A methionine sits on a strand of the target, a VOC domain-containing protein, with a leucine and a tyrosine nearby and a proline in the adjoining loop. Together they offer a largely nonpolar surface, bordered by polar and charged residues.

Target sequence: MNMNYFVVGTNDMRASRAFYDAFFEGAGLQSMSPSDRMTYWLGENFAFAVAIPFDEKPATNGNGTMVGFCVGRDDVERMHRLALELGGTCEGAPGQRGPKFSAYVRDLDGNKLCLSD

The starting design is a 92-residue helical minibinder: SLPAALAEAAARARPLFEKLKEAAKNDPKDRQEVNSMEAFADKQFGKGERKAFGIVRFFLGVVFAELMERSPGSFGPLTKDVNDMREYLKQQ

Modelled complex:
């Protein structure tokens, strides 16, 4: 069993698309927006997506929800800094946490992301 | 060879996208999505990279599910065609 993809909510698709296009620059993912409601960043077995909620109520980021990305150690520092430059917020500076070097940010909609090696 | 396999994949996808476009003809959102799907698949197969098979296979599953959720009567008859193409791509 493999995890296929994650979808997080957004209240501003254009801003969210611009954030993640820049955030994933050079990650080998292929962006695709089949509609104004949905944008994917696709790999061979994996996608990350942002969506305007189907019920048209404001998106929320869910208490206790987080999406983790496995990246290289230098990318942990780089992508954390990049997310802040793109308008995200820090939820944990790059640092060693047990066996993992990790960092935490929130995107423009408050969705929590973890970057770890 | 990889170029020959990518060319064959593109050729096999062509009749599928013609059927998807016919199914989408009466809904502007469906037309936009199917046209975007076709353009994306053509782009991936044109890159000359083996990962195109997996990317297109995965993408077909996700976006066809969205089309089915919105327009099940129009796209339901194409479920086998989509699954057959996805299985073909899995074997590449």
């Amino acid at each position: 069993m493999n995890m296929n993809y994650f979808v997080v909510g957004t209240n501003d698709m254009r801003a969210s698309r611009a954030f993640y296009d820049a955030f994933f620059e050079g990650a080998g993912l292929q962006s695709m927006s089949p509609s104004d409601r949905m944008t994917y960043w696709l790999g061979e077995n994996f996608a990350f997506a942002v969506a305007i909620p189907f019920d048209e109520k404001p998106a929320t980021n869910g208490n206790g929800t987080m999406v983790g990305f496995c990246v290289g150690r230098d990318d942990v520092e780089r992508m954390h800094r990049l997310a802040l430059e793109l308008g995200g917020t820090c939820e944990g500076a790059p640092g060693q946490r047990g066996p993992k070097f990790s960092a935490y940010v929130r995107d423009l909609d408050g969705n929590k992301l973890c970057l770890s090696d | 060879s990889l170029p020959a396999a990518l060319a064959e994949a593109a050729a096999r996808a062509r009749p599928l996208f013609e059927k998807l476009k016919e199914a989408a003809k009466n809904d502007p959102k469906d037309r936009q999505e199917v046209n975007s799907m076709e353009a994306f698949a053509d782009k991936q197969f044109g890159k000359g990279e083996r990962k195109a098979f997996g990317i297109v296979r995965f993408f077909l599953g996700v976006v066809f599910a969205e089309l089915m959720e919105r327009s099940p009567g129009s796209f339901g008859p194409l479920t086998k065609d989509v699954n057959d193409m996805r299985e073909y791509l899995k074997q590449q």

Each trial makes one mutation in the incumbent, the best binder so far, and is judged against it. All structures and effects on binding are computed rather than measured, and may be mistaken.

Trial 1 changes F to P at position 40, in helix 2, and gives a poorer predicted binder. Neither version can be placed reliably on the target, so contacts cannot explain the result. Proline lacks a backbone amide hydrogen and may well disrupt the helix.

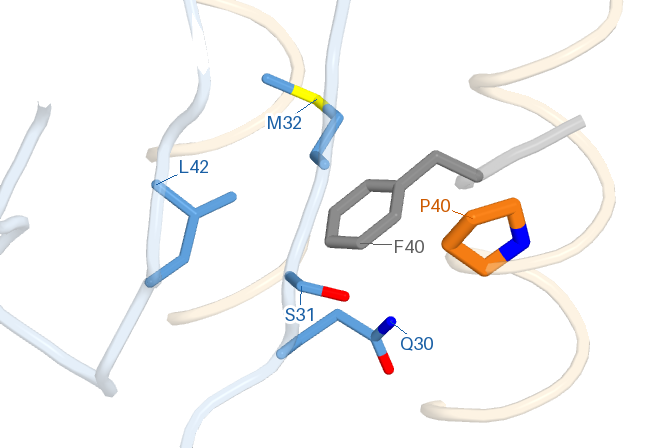
F to P at position 40, with the old side chain in gray, the new one in orange, and target residues Q30, S31, M32 and L42 in blue. Each close-up shows one of several predicted models, with close polar atoms joined by dashes; only those that persist from model to model count as bonds in the text.

Trial 2, F to M at position 59 in helix 3, is expected to help. The starting design has no dependable placement, whereas the mutant settles with its methionine against target M32 and L42. A flexible nonpolar chain probably fits this surface more easily than a rigid ring. This design becomes the incumbent.

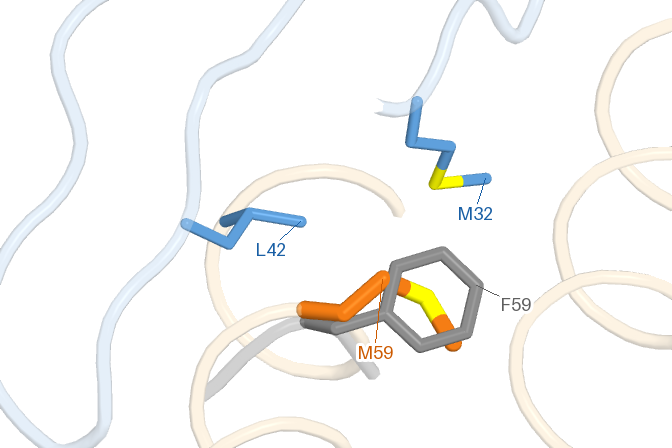
F to M at position 59, beside target M32 and L42.

Trial 3 changes I to K at position 55, and the mutant is predicted to bind more weakly. Isoleucine rests against target Q30, G43 and E44. Lysine gives up Q30 and hydrogen-bonds to the backbone of target G28, while binder Q32 and S36 gain contacts along target residues 32 to 34. These additions apparently do not repay the loss of isoleucine's nonpolar packing.

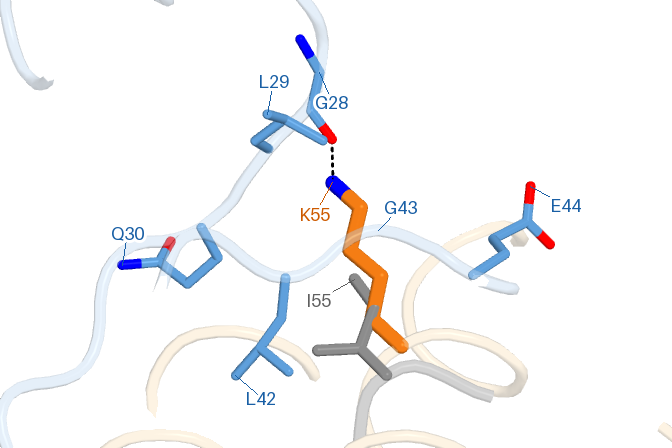
I to K at position 55, with target G28, Q30, G43 and E44.

In trial 4, E to I at position 33 in helix 2 makes a better predicted binder. Both side chains lie against target P34, but isoleucine is plausibly a more suitable partner for that nonpolar ring than a charged glutamate. Elsewhere, binder E66 comes into contact with target M38. The mutation is carried forward alongside M59.

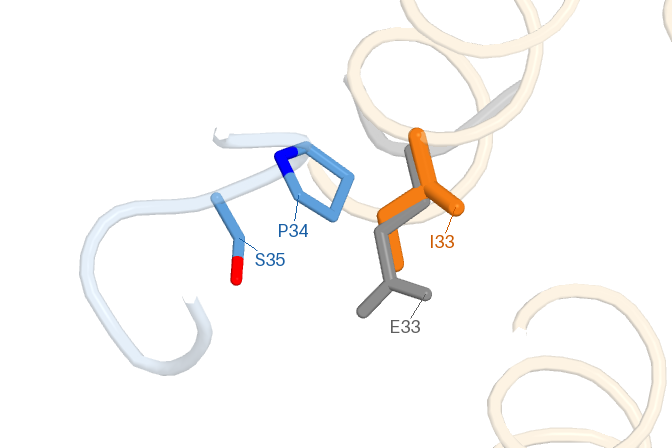
E to I at position 33, next to target P34 and S35.

Trial 5 turns F to M at position 58, and the result is predicted to bind more tightly. Methionine retains the ring's contacts with target N45, F46 and A47 but leaves N4. Hydrogen bonds also appear from binder Q32 to the backbone of target P34 and from binder E66 to target S35. The slimmer side chain may let the whole binder seat better, and it joins the incumbent.

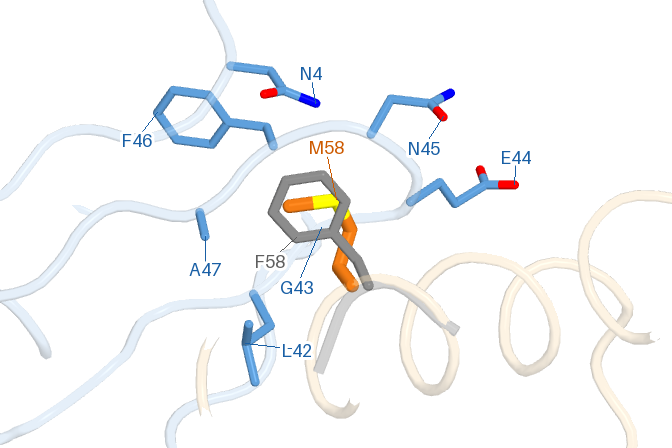
F to M at position 58, among target N4, N45, F46 and A47.

Trial 6, V to Y at position 62, is predicted to be harmful. Valine touches target Y5 and Y40, while tyrosine keeps Y5, trades Y40 for A47 and hydrogen-bonds to N4. Binder V63 gains target P34, but binder M58 loses target A47 and binder Q32 loses its hydrogen bond. The large ring seems to displace its neighbors, a cost that a new hydrogen bond need not cover.

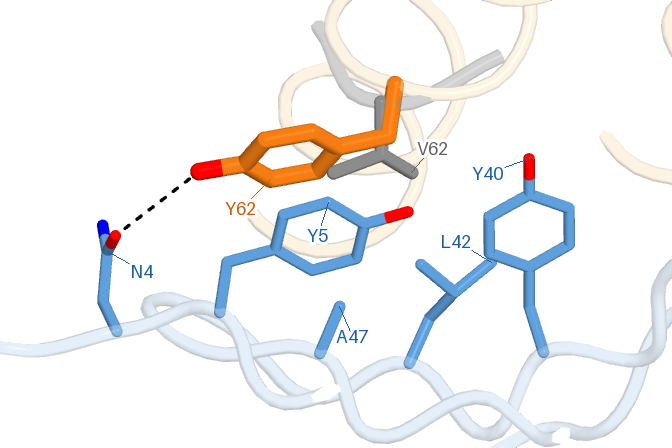
V to Y at position 62, with target N4, Y5, Y40 and A47.

Trial 7 changes G to H at position 54 and leaves predicted binding about the same. Glycine only grazes target G43 and E44, whereas histidine leans on E44. The fuller contact brings no evident benefit, so the incumbent keeps its glycine.

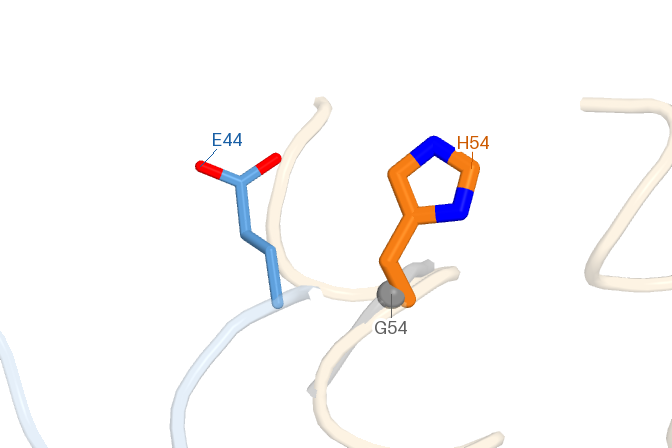
G to H at position 54, near target E44.

In trial 8, V to L at position 63 is expected to hurt. Leucine preserves valine's contacts with target M32 and Y40 and also reaches P34. However, binder M37 comes away from target M32, and binder Q32 and E66 lose their hydrogen bonds to target P34 and S35, respectively. Even one extra carbon may be enough to crowd this part of the interface.

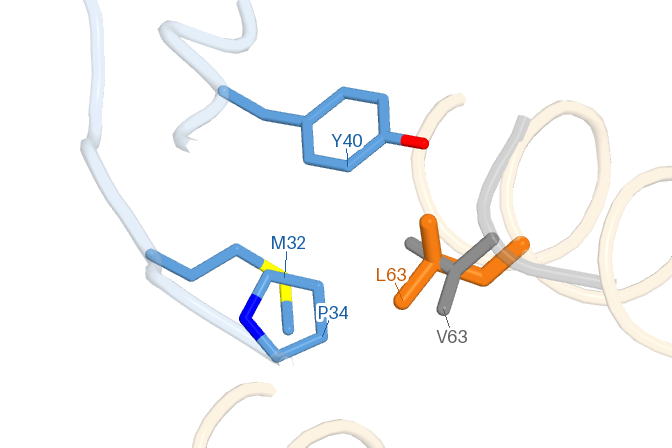
V to L at position 63, beside target M32, P34 and Y40.

Trial 9, K to Y at position 47, is predicted to be harmless but brings no gain. Lysine hydrogen-bonds to target Q30, which tyrosine merely brushes, and binder M37 and V63 both lose touch with target M32. The contacts do not explain why these losses cost so little. Lysine stays.

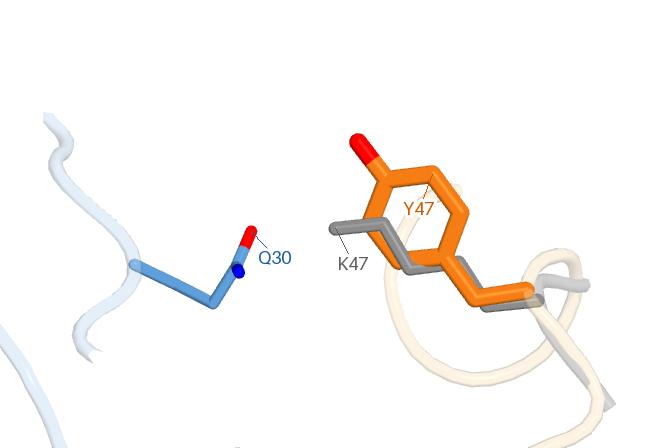
K to Y at position 47, near target Q30.

Trial 10 takes Q to R at position 32 and comes out level with the incumbent by the score. Arginine keeps the hydrogen bond to the backbone of target P34, touches S35 and forms a salt bridge with D36. Charged groups must shed water to pair up, which may cancel the benefit. The mutation is not kept.

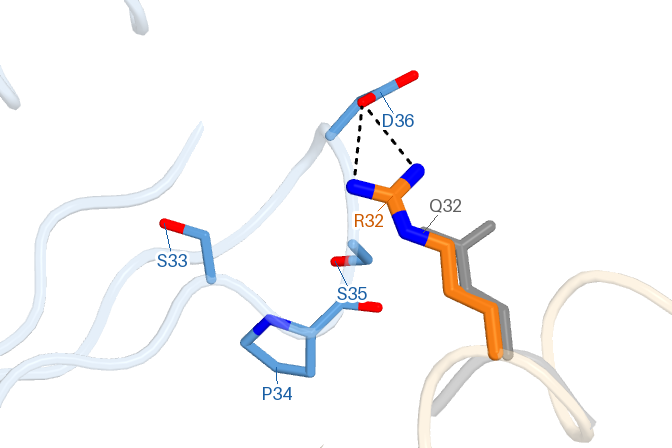
Q to R at position 32, along target S33, P34, S35 and D36.

With M to S at position 58, trial 11 is inferior by the score. Methionine covers target N45, F46 and A47, while serine instead hydrogen-bonds to the backbone of target G43 and E44. Those bonds probably just replace ones made with water, leaving the lost packing uncompensated.

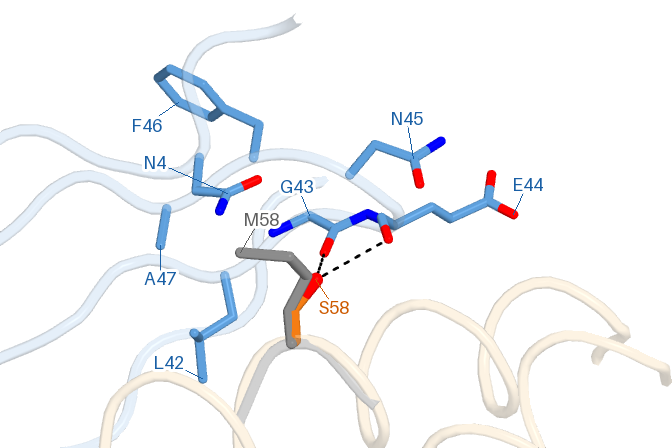
M to S at position 58, with the target stretch from G43 to A47.

Trial 12 changes M to I at position 58, with little effect on predicted binding. Isoleucine holds target N45 and A47 but not F46, and binder V62 now also reaches target A47. Taken with phenylalanine and serine, this suggests that the position prefers a medium-sized aliphatic side chain, whether straight or branched. Methionine remains in the incumbent.

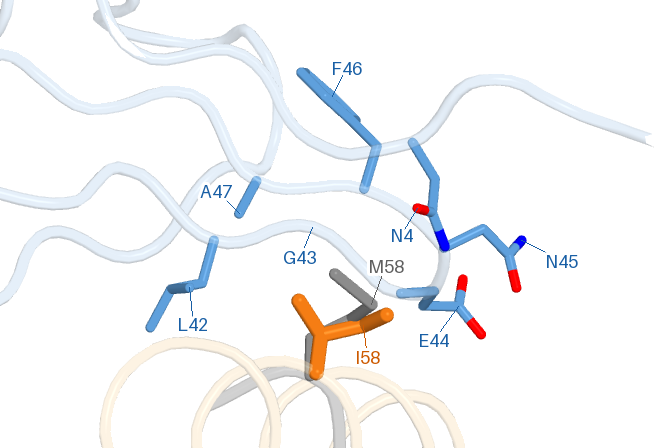
M to I at position 58, beside target N45, F46 and A47.

In trial 13, G to S at position 54 is predicted to be neutral. Like histidine, serine turns glycine's glancing approach to the target loop into a contact with E44. A small polar group appears to offer no more here than a large one, and it is set aside.

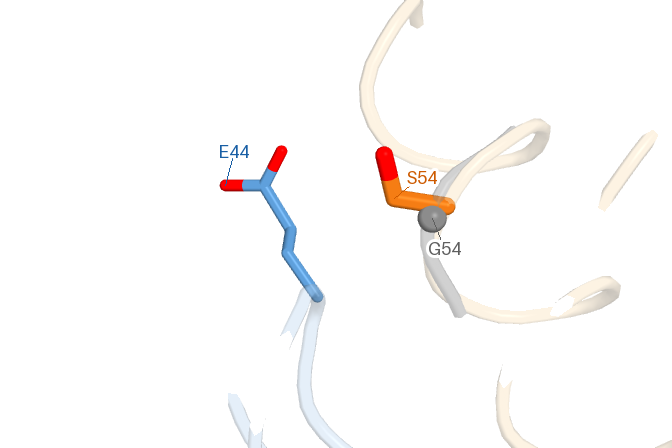
G to S at position 54, next to target E44.

Trial 14, M to F at position 85 in helix 4, is expected to make little difference. Neither residue has a consistent contact with the target, although binder M58 picks up target N4 in the mutant. The fold seems to tolerate either nonpolar side chain, and the incumbent stands.

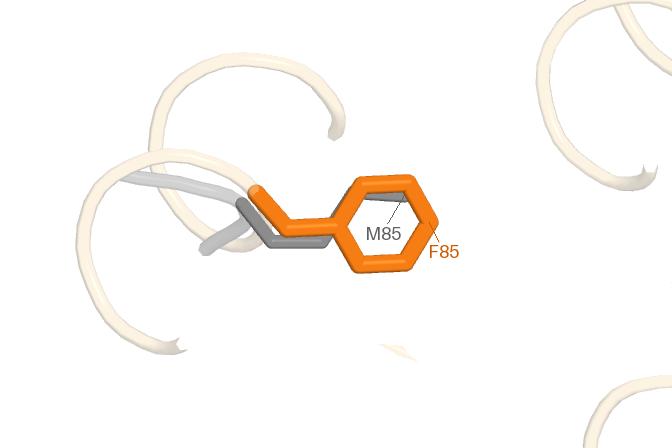
M to F at position 85, with no target residue near enough to draw.

Trial 15 changes G to A at position 54 and gives a comparable predicted binder. Alanine sits against target E44, which glycine hardly reaches, while binder E66 loses its hydrogen bond to target S35. Alanine usually stabilizes a helix relative to glycine, yet it fares like the other substitutions here and is not adopted.

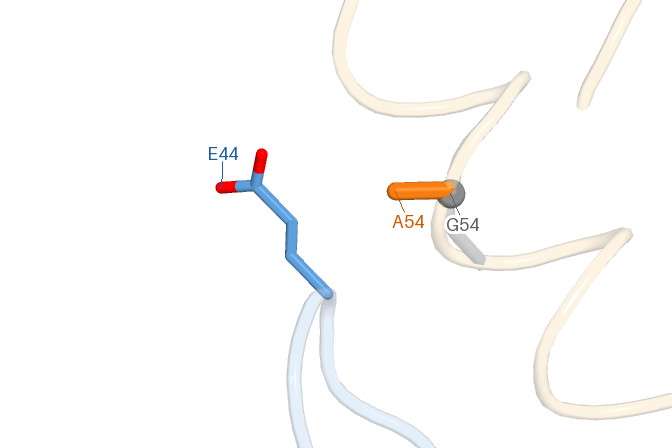
G to A at position 54, with target E44.

In trial 16, I to Y at position 55 is expected neither to help nor to hurt. Tyrosine keeps isoleucine's contacts with target Q30, G43 and E44, adds L42 and hydrogen-bonds to the G28 backbone, while binder M37 loses target M32. Lysine also bonds to that backbone yet fares worse, so an uncharged side chain that covers target Q30 may be what matters. Isoleucine is retained.

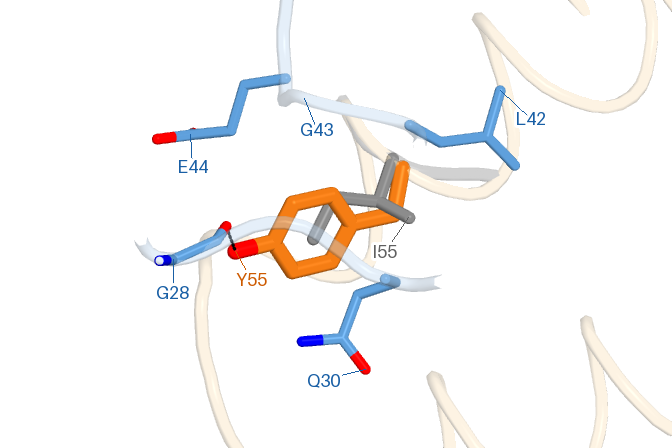
I to Y at position 55, among target G28, Q30, L42, G43 and E44.

The best design overall is the incumbent from trial 5, which combines E to I at position 33, F to M at position 58 and F to M at position 59. It is a far better predicted binder than the start, and its interface is modelled with confidence.

Final sequence: SLPAALAEAAARARPLFEKLKEAAKNDPKDRQIVNSMEAFADKQFGKGERKAFGIVRMMLGVVFAELMERSPGSFGPLTKDVNDMREYLKQQ

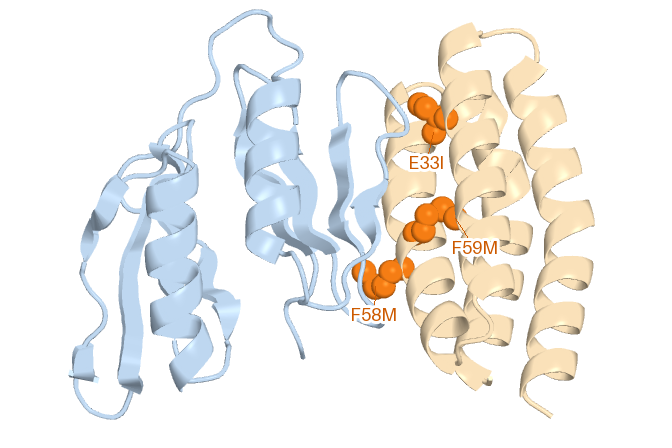
The whole final complex, with the target in pale blue, the binder in pale orange and the side chains that differ from the start as orange spheres.

Against this target, the predictions favor a closely fitted nonpolar face built from binder helices 2 and 3. At its center, binder M37, F40, M59 and V63 gather around target M32, with F40 and M59 also covering target L42. Methionine is preferred to phenylalanine at position 59. Position 58 does best with a medium aliphatic side chain against target N45 and A47, and position 33 with a nonpolar one against target P34. Compact valines suit positions 62 and 63, next to target Y40, while position 55 accepts isoleucine or tyrosine.

Polar contacts surround this center in the model. Binder Q44 and K47 hydrogen-bond to target Q30, binder Q32 to the backbone of target P34, and binder E66 to target S35 and Y40, while binder E69 forms a salt bridge with target R37. Binder positions 32, 47, 54 and 85 tolerate the substitutions tried without benefiting from them.

The predictions argue against proline at position 40, lysine at 55, serine or phenylalanine at 58, and added bulk at 62 or 63. They favor getting the size and shape of the nonpolar side chains to fit, and disfavor giving up that fit for a new hydrogen bond.